# Nanobody edits at the surface of a Synechocystis VapC toxin

The target was a VapC family toxin of a type II toxin-antitoxin system from Synechocystis.

Target sequence: MKLLFDTHIILWYLEGNTNLNRNLIPVIKNPQNKLHASMASLWEVSIKVGLGKLLLDRPFCELKENLKENDFKIIDITFSDTLCNESLPLHHRDPFDRILISQAISRSMTLVSQDSKFKQYPVKILEL

Starting nanobody, numbered sequentially rather than by an antibody scheme: EVQLVESGGGLVQAGGSLRLSCVASGITIRNGFLAWYRQPPGNERDWVATIGKYVTSYADSVKGRFTVSRDNAKNTLYLQMNSLEPEDTATYYCWDSNNDIWGQGTLVTVSS

A model of the two together, with the target as the first chain:
């Protein structure tokens, strides 16, 4: 499966946080699954760290390599993703969530999140 | 009143084709985000395909076999299903994400 992870899931996994649903561990470690993190998620993290709203176990400058060490591929935002976002239903306003949903739709990826608000969109969500 | 009505389901042999229709009334489907979902017998509803203003997206299991489209003049969403397999057997639902409206479904049975 091509999996796209939301920001909280990425951080919880990398830090061993107990908020992560334990049933995600075998999914992430399954070599048949292709793991993706959006540059939009990294941008969201950089903002929160810079504002003092988020404290990371490892410095932010190590995040790219930490993701690579854990077999995550970082994906960029394309114009096609932004076209999808332009017409995406207005169920909520978080621009990072909206672009993440748009990338999952435009690239036919399965979205990985523990947040039920993503169920309002016509996107495949990983069921555990 | 606002409703979505699916049709075109039925019994088909493996390797066959069907075209499902979803007719909208009380809303327009122009530029909306609409999707097909399916519920196999004894299983949960699963995503099949999405169509938005600029995008179409497909589940891996149907990619290359199914095509989602819409006819704005008829206010109708379509699902063209080719090379049908027994695992495609399900009740197919259309969903309008903008208005959060589901159709009542149309049954597709694929025999071997």
């Amino acid at each position: 499966m091509k999996l796209l992870f939301d920001t909280h899931i990425i951080l919880w996994y990398l830090e061993g946080n107990t908020n992560l649903n334990r049933n995600l561990i075998p999914v992430i470690k399954n070599p048949q699954n292709k793991l993706h993190a959006s540059m939009a998620s990294l941008w969201e993290v950089s903002i929160k760290v810079g504002l003092g709203k988020l404290l990371l176990d490892r410095p932010f400058c190590e995040l790219k390599e930490n993701l690579k060490e854990n077999d995550f591929k970082i994906i960029d935002i394309t114009f096609s993703d932004t076209l999808c976002n332009e017409s995406l239903p207005l169920h909520h306003r978080d621009p990072f969530d909206r672009i993440l949903i748009s990338q999952a739709i435009s690239r036919s990826m399965t979205l990985v999140s523990q947040d039920s608000k993503f169920k309002q969109y016509p996107v495949k969500i990983l069921e555990l | 009143e606002v409703q979505l009505v699916e049709s075109g389901g039925g019994l088909v042999q493996a390797g066959g084709s069907l075209r499902l229709s979803c007719v909208a009334s009380g809303i327009t489907i122009r530029n909306g985000f609409l999707a097909w979902y399916r519920q196999p017998p004894g299983n949960e509803r699963d995503w099949v395909a999405t169509i938005g203003k600029y995008v179409t997206s497909y589940a891996d299991s149907v990619k290359g076999r199914f095509t989602v489209s819409r006819d704005n003049a008829k206010n109708t969403l379509y699902l063209q299903m080719n090379s049908l397999e027994p695992e495609d057997t399900a009740t197919y639902y259309c969903w309008d994400s903008n208005n959060d409206i589901w159709g009542q479904g149309t049954l597709v049975t694929v025999s071997s």

All structures and effects on binding described here were computed, and none was measured experimentally.

Round 1. S57T+Y58Q was predicted to diminish binding relative to the starting design, which remained the current lead. In the binder's CDR2, Ser57 had rested against target Ile105 and hydrogen-bonded to its backbone and to Ser108, while Tyr58 only grazed target Ser108. The variant could not be placed reliably. Threonine's extra methyl group may have crowded the site, but the two edits were not separated.

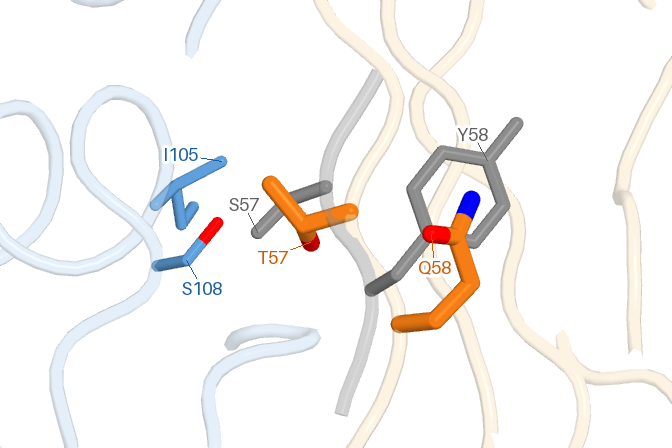
S57T+Y58Q beside target Ile105 and Ser108, with old side chains in gray, new ones in orange and target residues in blue. In every panel, a dashed line is a polar contact in that particular model; the description keeps to bonds found in a majority of the models.

Round 2. With F33S+Y58F, predicted binding was far weaker. Phe33 in CDR1 had covered a largely nonpolar target patch formed by Cys84, Ser87, Leu88, Pro89, Ile105 and Pro122. No dependable complex emerged. Replacing that ring with a small, polar serine probably mattered more than removing the hydroxyl from the binder's peripheral Tyr58.

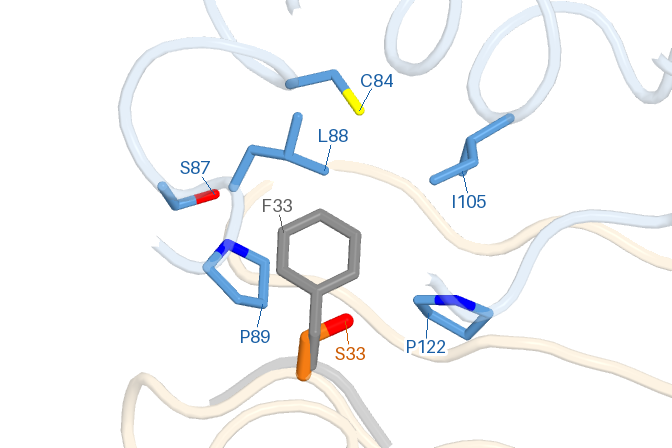
F33S overlaid on the earlier pose, with target Cys84, Ser87, Leu88, Pro89, Ile105 and Pro122.

Round 3. K53R+N98T was predicted to be neutral and was not kept. Like the lysine before it, Arg53 in CDR2 formed a salt bridge with target Glu86 and lay against Ser87. Thr98 in CDR3 preserved the contact with target Pro89. These like-for-like contacts were consistent with the outcome, although binder Ser97 lost its hydrogen bond to the backbone of target Gln120.

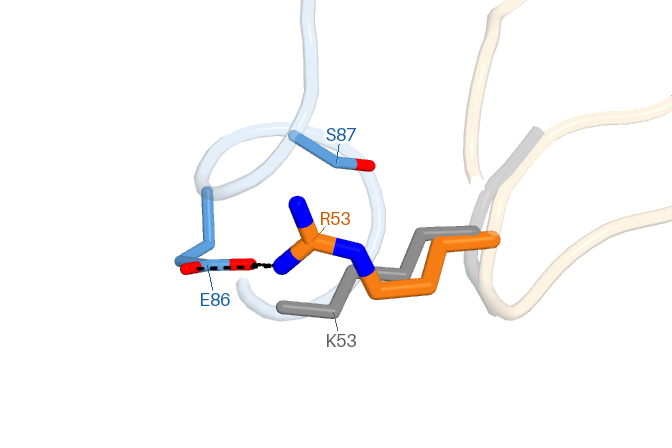
K53R beside target Glu86 and Ser87.

Round 4. D100L was predicted to boost binding, and the variant became the current lead. Asp100 in CDR3 had made no lasting contact, whereas leucine settled against target His91 and Gln120. The added nonpolar packing apparently outweighed a cost elsewhere: binder Ser57 lost its packing against target Ile105 and its hydrogen bond to Ser108.

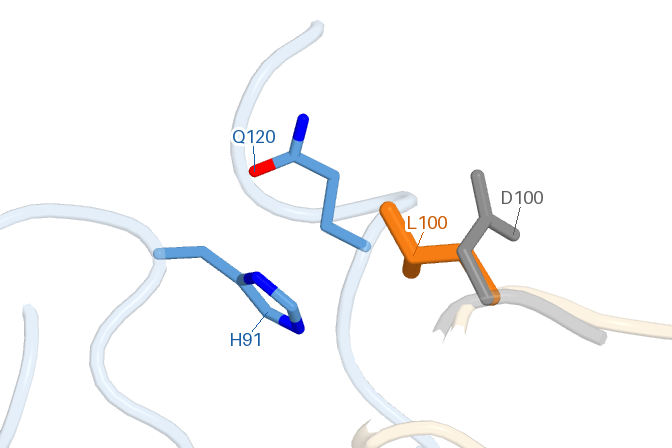
D100L beside target His91 and Gln120.

Round 5. Y58N+S97W scored far below the current lead. Binder Ser97 had hydrogen-bonded through its backbone to target His91, bonded to the backbone of Gln120 and touched Pro122. The backbone of binder Tyr58 had bonded to target Ser108. The variant's placement was uncertain, but tryptophan was plausibly too large for the closely surrounded serine site.

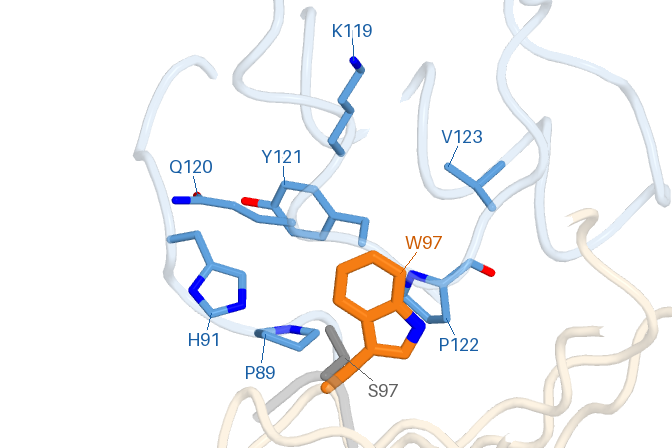
S97W overlaid on the earlier pose, among target residues including His91, Gln120 and Pro122.

Round 6. F33K+S57W was predicted to be strongly deleterious. It put a charge where binder Phe33 had covered the nonpolar patch, and a bulky ring where binder Ser57 had bonded to the backbone of target Ile105. No convincing bound arrangement was found. Either the cost of burying lysine or crowding by tryptophan could have been responsible.

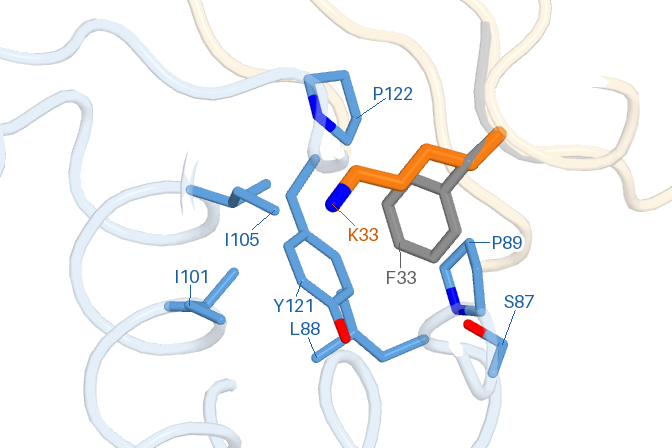
F33K overlaid on the earlier pose, among target residues including Leu88, Pro89, Ile105 and Pro122.

Round 7. T50N+Y54F made predicted binding much weaker. In CDR2, Thr50 had both touched target Pro122 and hydrogen-bonded to its backbone, while Tyr54 had leaned on target Leu83. The new contacts could not be established. Since phenylalanine retained an aromatic ring, the likelier cause was asparagine's inability to reproduce threonine's compact pairing of hydroxyl and methyl groups.

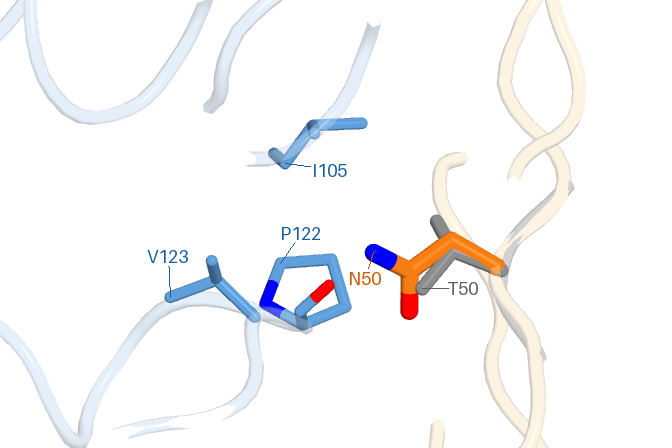
T50N overlaid on the earlier pose, with target Ile105, Pro122 and Val123.

Round 8. Y54H+S97N was predicted to diminish binding sharply, and it gave no reliable complex. Histidine offered target Leu83 a smaller, more polar ring than tyrosine had. Asparagine, though able to form hydrogen bonds, may have been too long to fit as binder Ser97 had among target His91, Gln120 and Pro122.

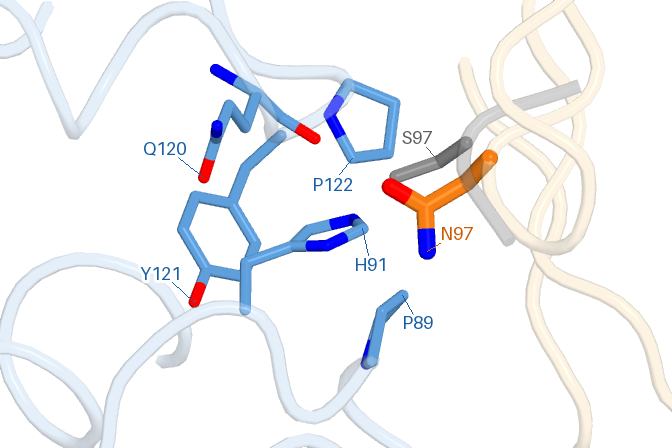
S97N overlaid on the earlier pose, with target Pro89, His91, Gln120, Tyr121 and Pro122.

Round 9. K53T+N98L scored far below the current lead. In that lead, binder Lys53 lay against target Ser87, and binder Asn98 only brushed target Pro89 and His91. The variant had no well-defined position on the target, and these modest contacts did not explain so large a drop.

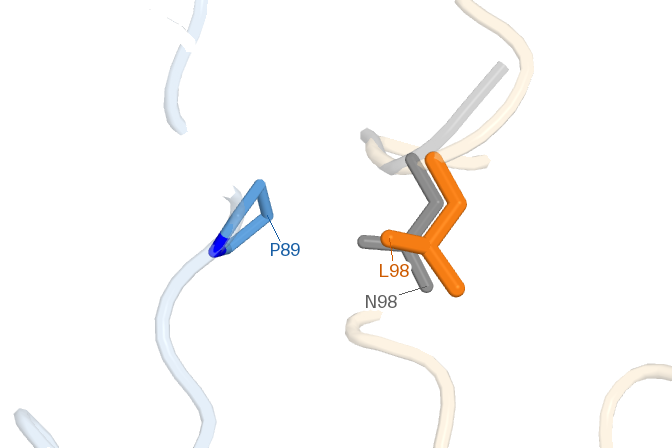
N98L overlaid on the earlier pose, beside target Pro89.

Round 10. With G32L+F33M, predicted binding was stronger, and both CDR1 edits joined D100L in the current lead. Leu32, like the glycine it replaced, made no persistent target contact. Met33 touched target Leu88, Pro89 and Pro122, only part of the patch that phenylalanine had covered, so the contacts alone did not account for the gain. Flexible methionine may have fitted more easily, or leucine may have altered the loop's shape.

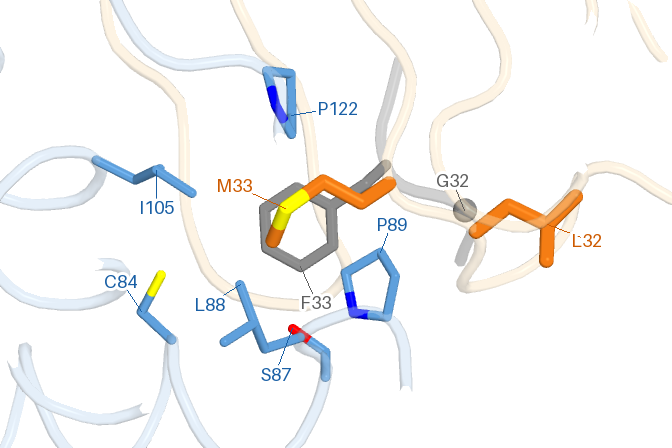
G32L+F33M with target Cys84, Ser87, Leu88, Pro89, Ile105 and Pro122.

Round 11. Y58R+N98F was predicted to be deleterious. Binder Arg58 merely skimmed target Ser108, without the backbone hydrogen bond that tyrosine had made. Binder Phe98 met target Pro89 as asparagine had, gaining no new partner for its larger surface. The missing hydrogen bond was a possible cause.

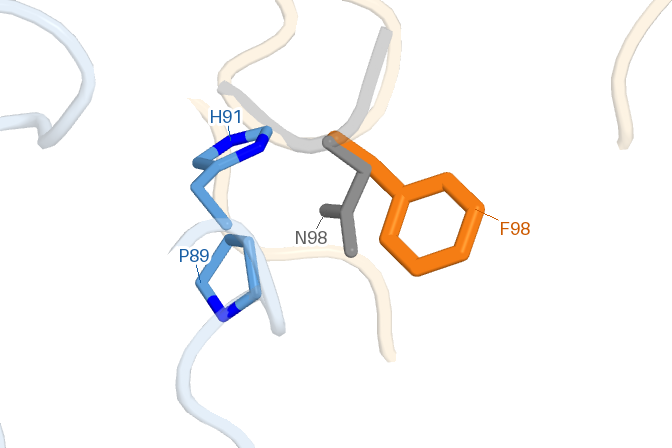
N98F beside target Pro89 and His91.

Round 12. M33F+Y58E gave far weaker predicted binding. Binder Met33 had contacted target Leu88, Pro89 and Pro122, and the Tyr58 backbone had bonded to target Ser108, but the variant's contacts were unresolved. Phenylalanine had been accommodated in earlier leads, so it may have been less compatible with the neighbouring Leu32, or glutamate may have been unfavorable at position 58.

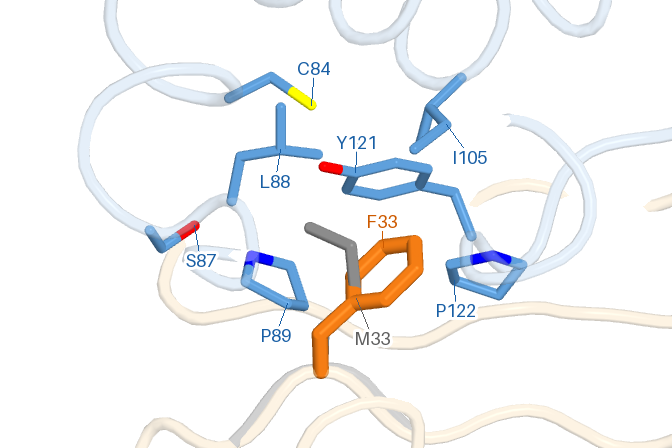
M33F overlaid on the earlier pose, among target residues including Leu88, Pro89 and Pro122.

Round 13. R30G+M33F also scored far below the current lead and yielded no trustworthy placement. Arg30 in CDR1 had no stable target contact, although glycine could have loosened the loop. A second large loss involving M33F suggested that methionine was preferable once Leu32 was present, but neither round isolated the reversion.

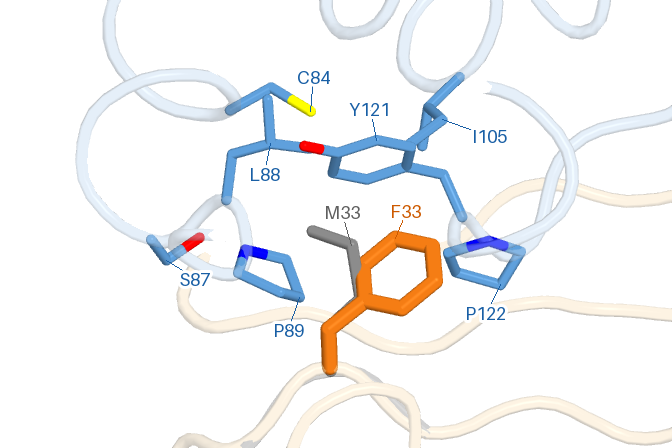
M33F overlaid on the earlier pose, with target residues including Cys84, Leu88, Ile105 and Pro122.

Round 14. A35E+T50S was predicted to be highly deleterious. Both binder positions faced target Pro122: Ala35 in CDR1 had touched it lightly, and Thr50 had supplied packing and a hydrogen bond to its backbone. The modelled complex was unreliable. Glutamate may have forced a charge into a tight space, while serine kept threonine's hydroxyl but lacked its methyl group.

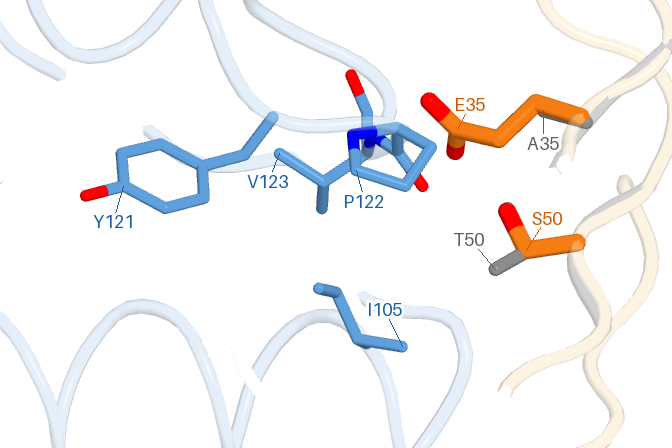
A35E+T50S overlaid on the earlier pose, with target Ile105, Tyr121, Pro122 and Val123.

Round 15. S57L+N98D was predicted to diminish binding greatly. Binder Leu57 pressed against target Ile105 but lacked serine's hydrogen bond to that backbone, and binder Tyr58 lost its bond to target Ser108. Asp98 still met target Pro89. Elsewhere in the binder, Met33 reached target Ile105, Tyr54 gained a hydrogen bond to target Glu86, and Lys63 no longer lay near the like-charged target Lys2. The lost bonds, or the new charge beside a proline, apparently outweighed those gains.

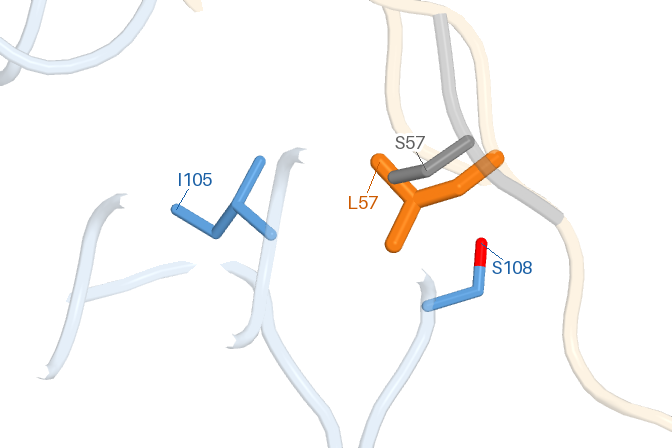
S57L beside target Ile105 and Ser108.

Round 16. For S57L+S97Y, predicted binding was again much weaker. Two binder serines that had bonded to the target backbone, at Ile105 and Gln120 respectively, gave way to bulky residues. No credible complex resulted, consistent with a preference for small polar side chains at one or both sites.

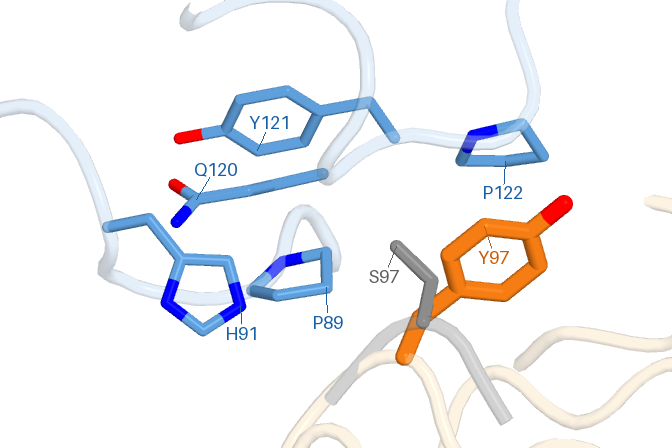
S97Y with target Pro89, His91, Gln120, Tyr121 and Pro122.

Round 17. G52A+Y58M scored above the current lead, and both CDR2 edits were kept. Ala52 lightly touched target Ser87, where glycine had made no regular contact, and Met58 retained the backbone hydrogen bond to target Ser108. Binder Met33 extended its packing to target Ser87 and Ile105, while Lys53 lost a salt bridge to target Glu86 and Val55 lost its packing against target Ile105. A subtle reseating of the binder may have explained the gain, which could not be assigned to either edit alone.

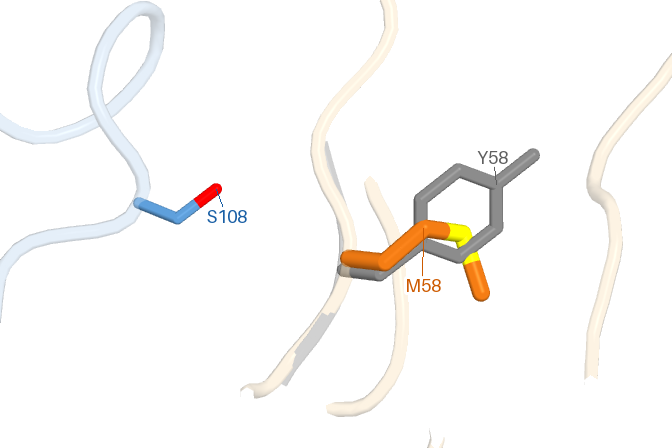
Y58M beside target Ser108.

The best design came from round 17 and carried G32L+F33M+G52A+Y58M+D100L. It scored far above the starting nanobody, and its interface was predicted with confidence.

Final sequence: EVQLVESGGGLVQAGGSLRLSCVASGITIRNLMLAWYRQPPGNERDWVATIAKYVTSMADSVKGRFTVSRDNAKNTLYLQMNSLEPEDTATYYCWDSNNLIWGQGTLVTVSS

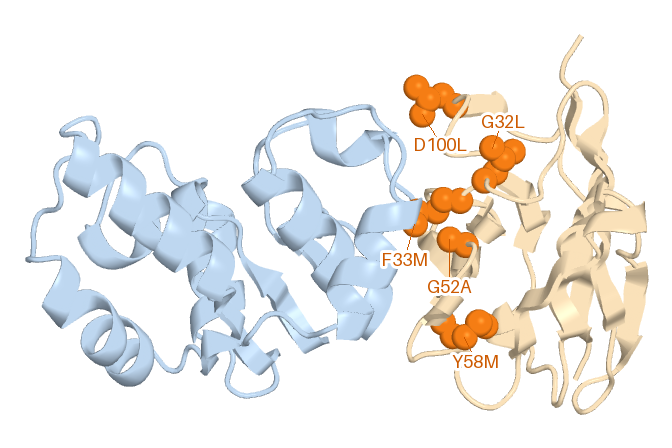
The whole final complex, with the target in pale blue, the binder in pale orange and side chains that differ from the start as orange spheres.

Overall, the predictions favored a binder that covered the target's nonpolar surface around Leu88, Pro89, Ile105 and Pro122. This called for a hydrophobic side chain at binder position 33, with methionine apparently preferred alongside Leu32. Leucine at position 100, the only edit tested alone, extended the packing to target His91 and Gln120. Binder Tyr54 covered target Leu83, and the unedited Trp95 lay across target Gln120, Tyr121 and Pro122. Framework Asp46 and Trp47, also unedited, held target Lys124 through a salt bridge and packing.

The predictions also favored keeping the binder's small hydroxyl-bearing Thr50, Ser57 and Ser97, close to the target backbone. Position 58 bonded through its own backbone and accepted methionine together with Ala52, while the salt bridge from position 53 appeared dispensable. The changes to avoid, as inferred from paired edits, were polar or charged residues at position 33, a charge at 35, replacement of Thr50, and larger side chains at 57 or 97.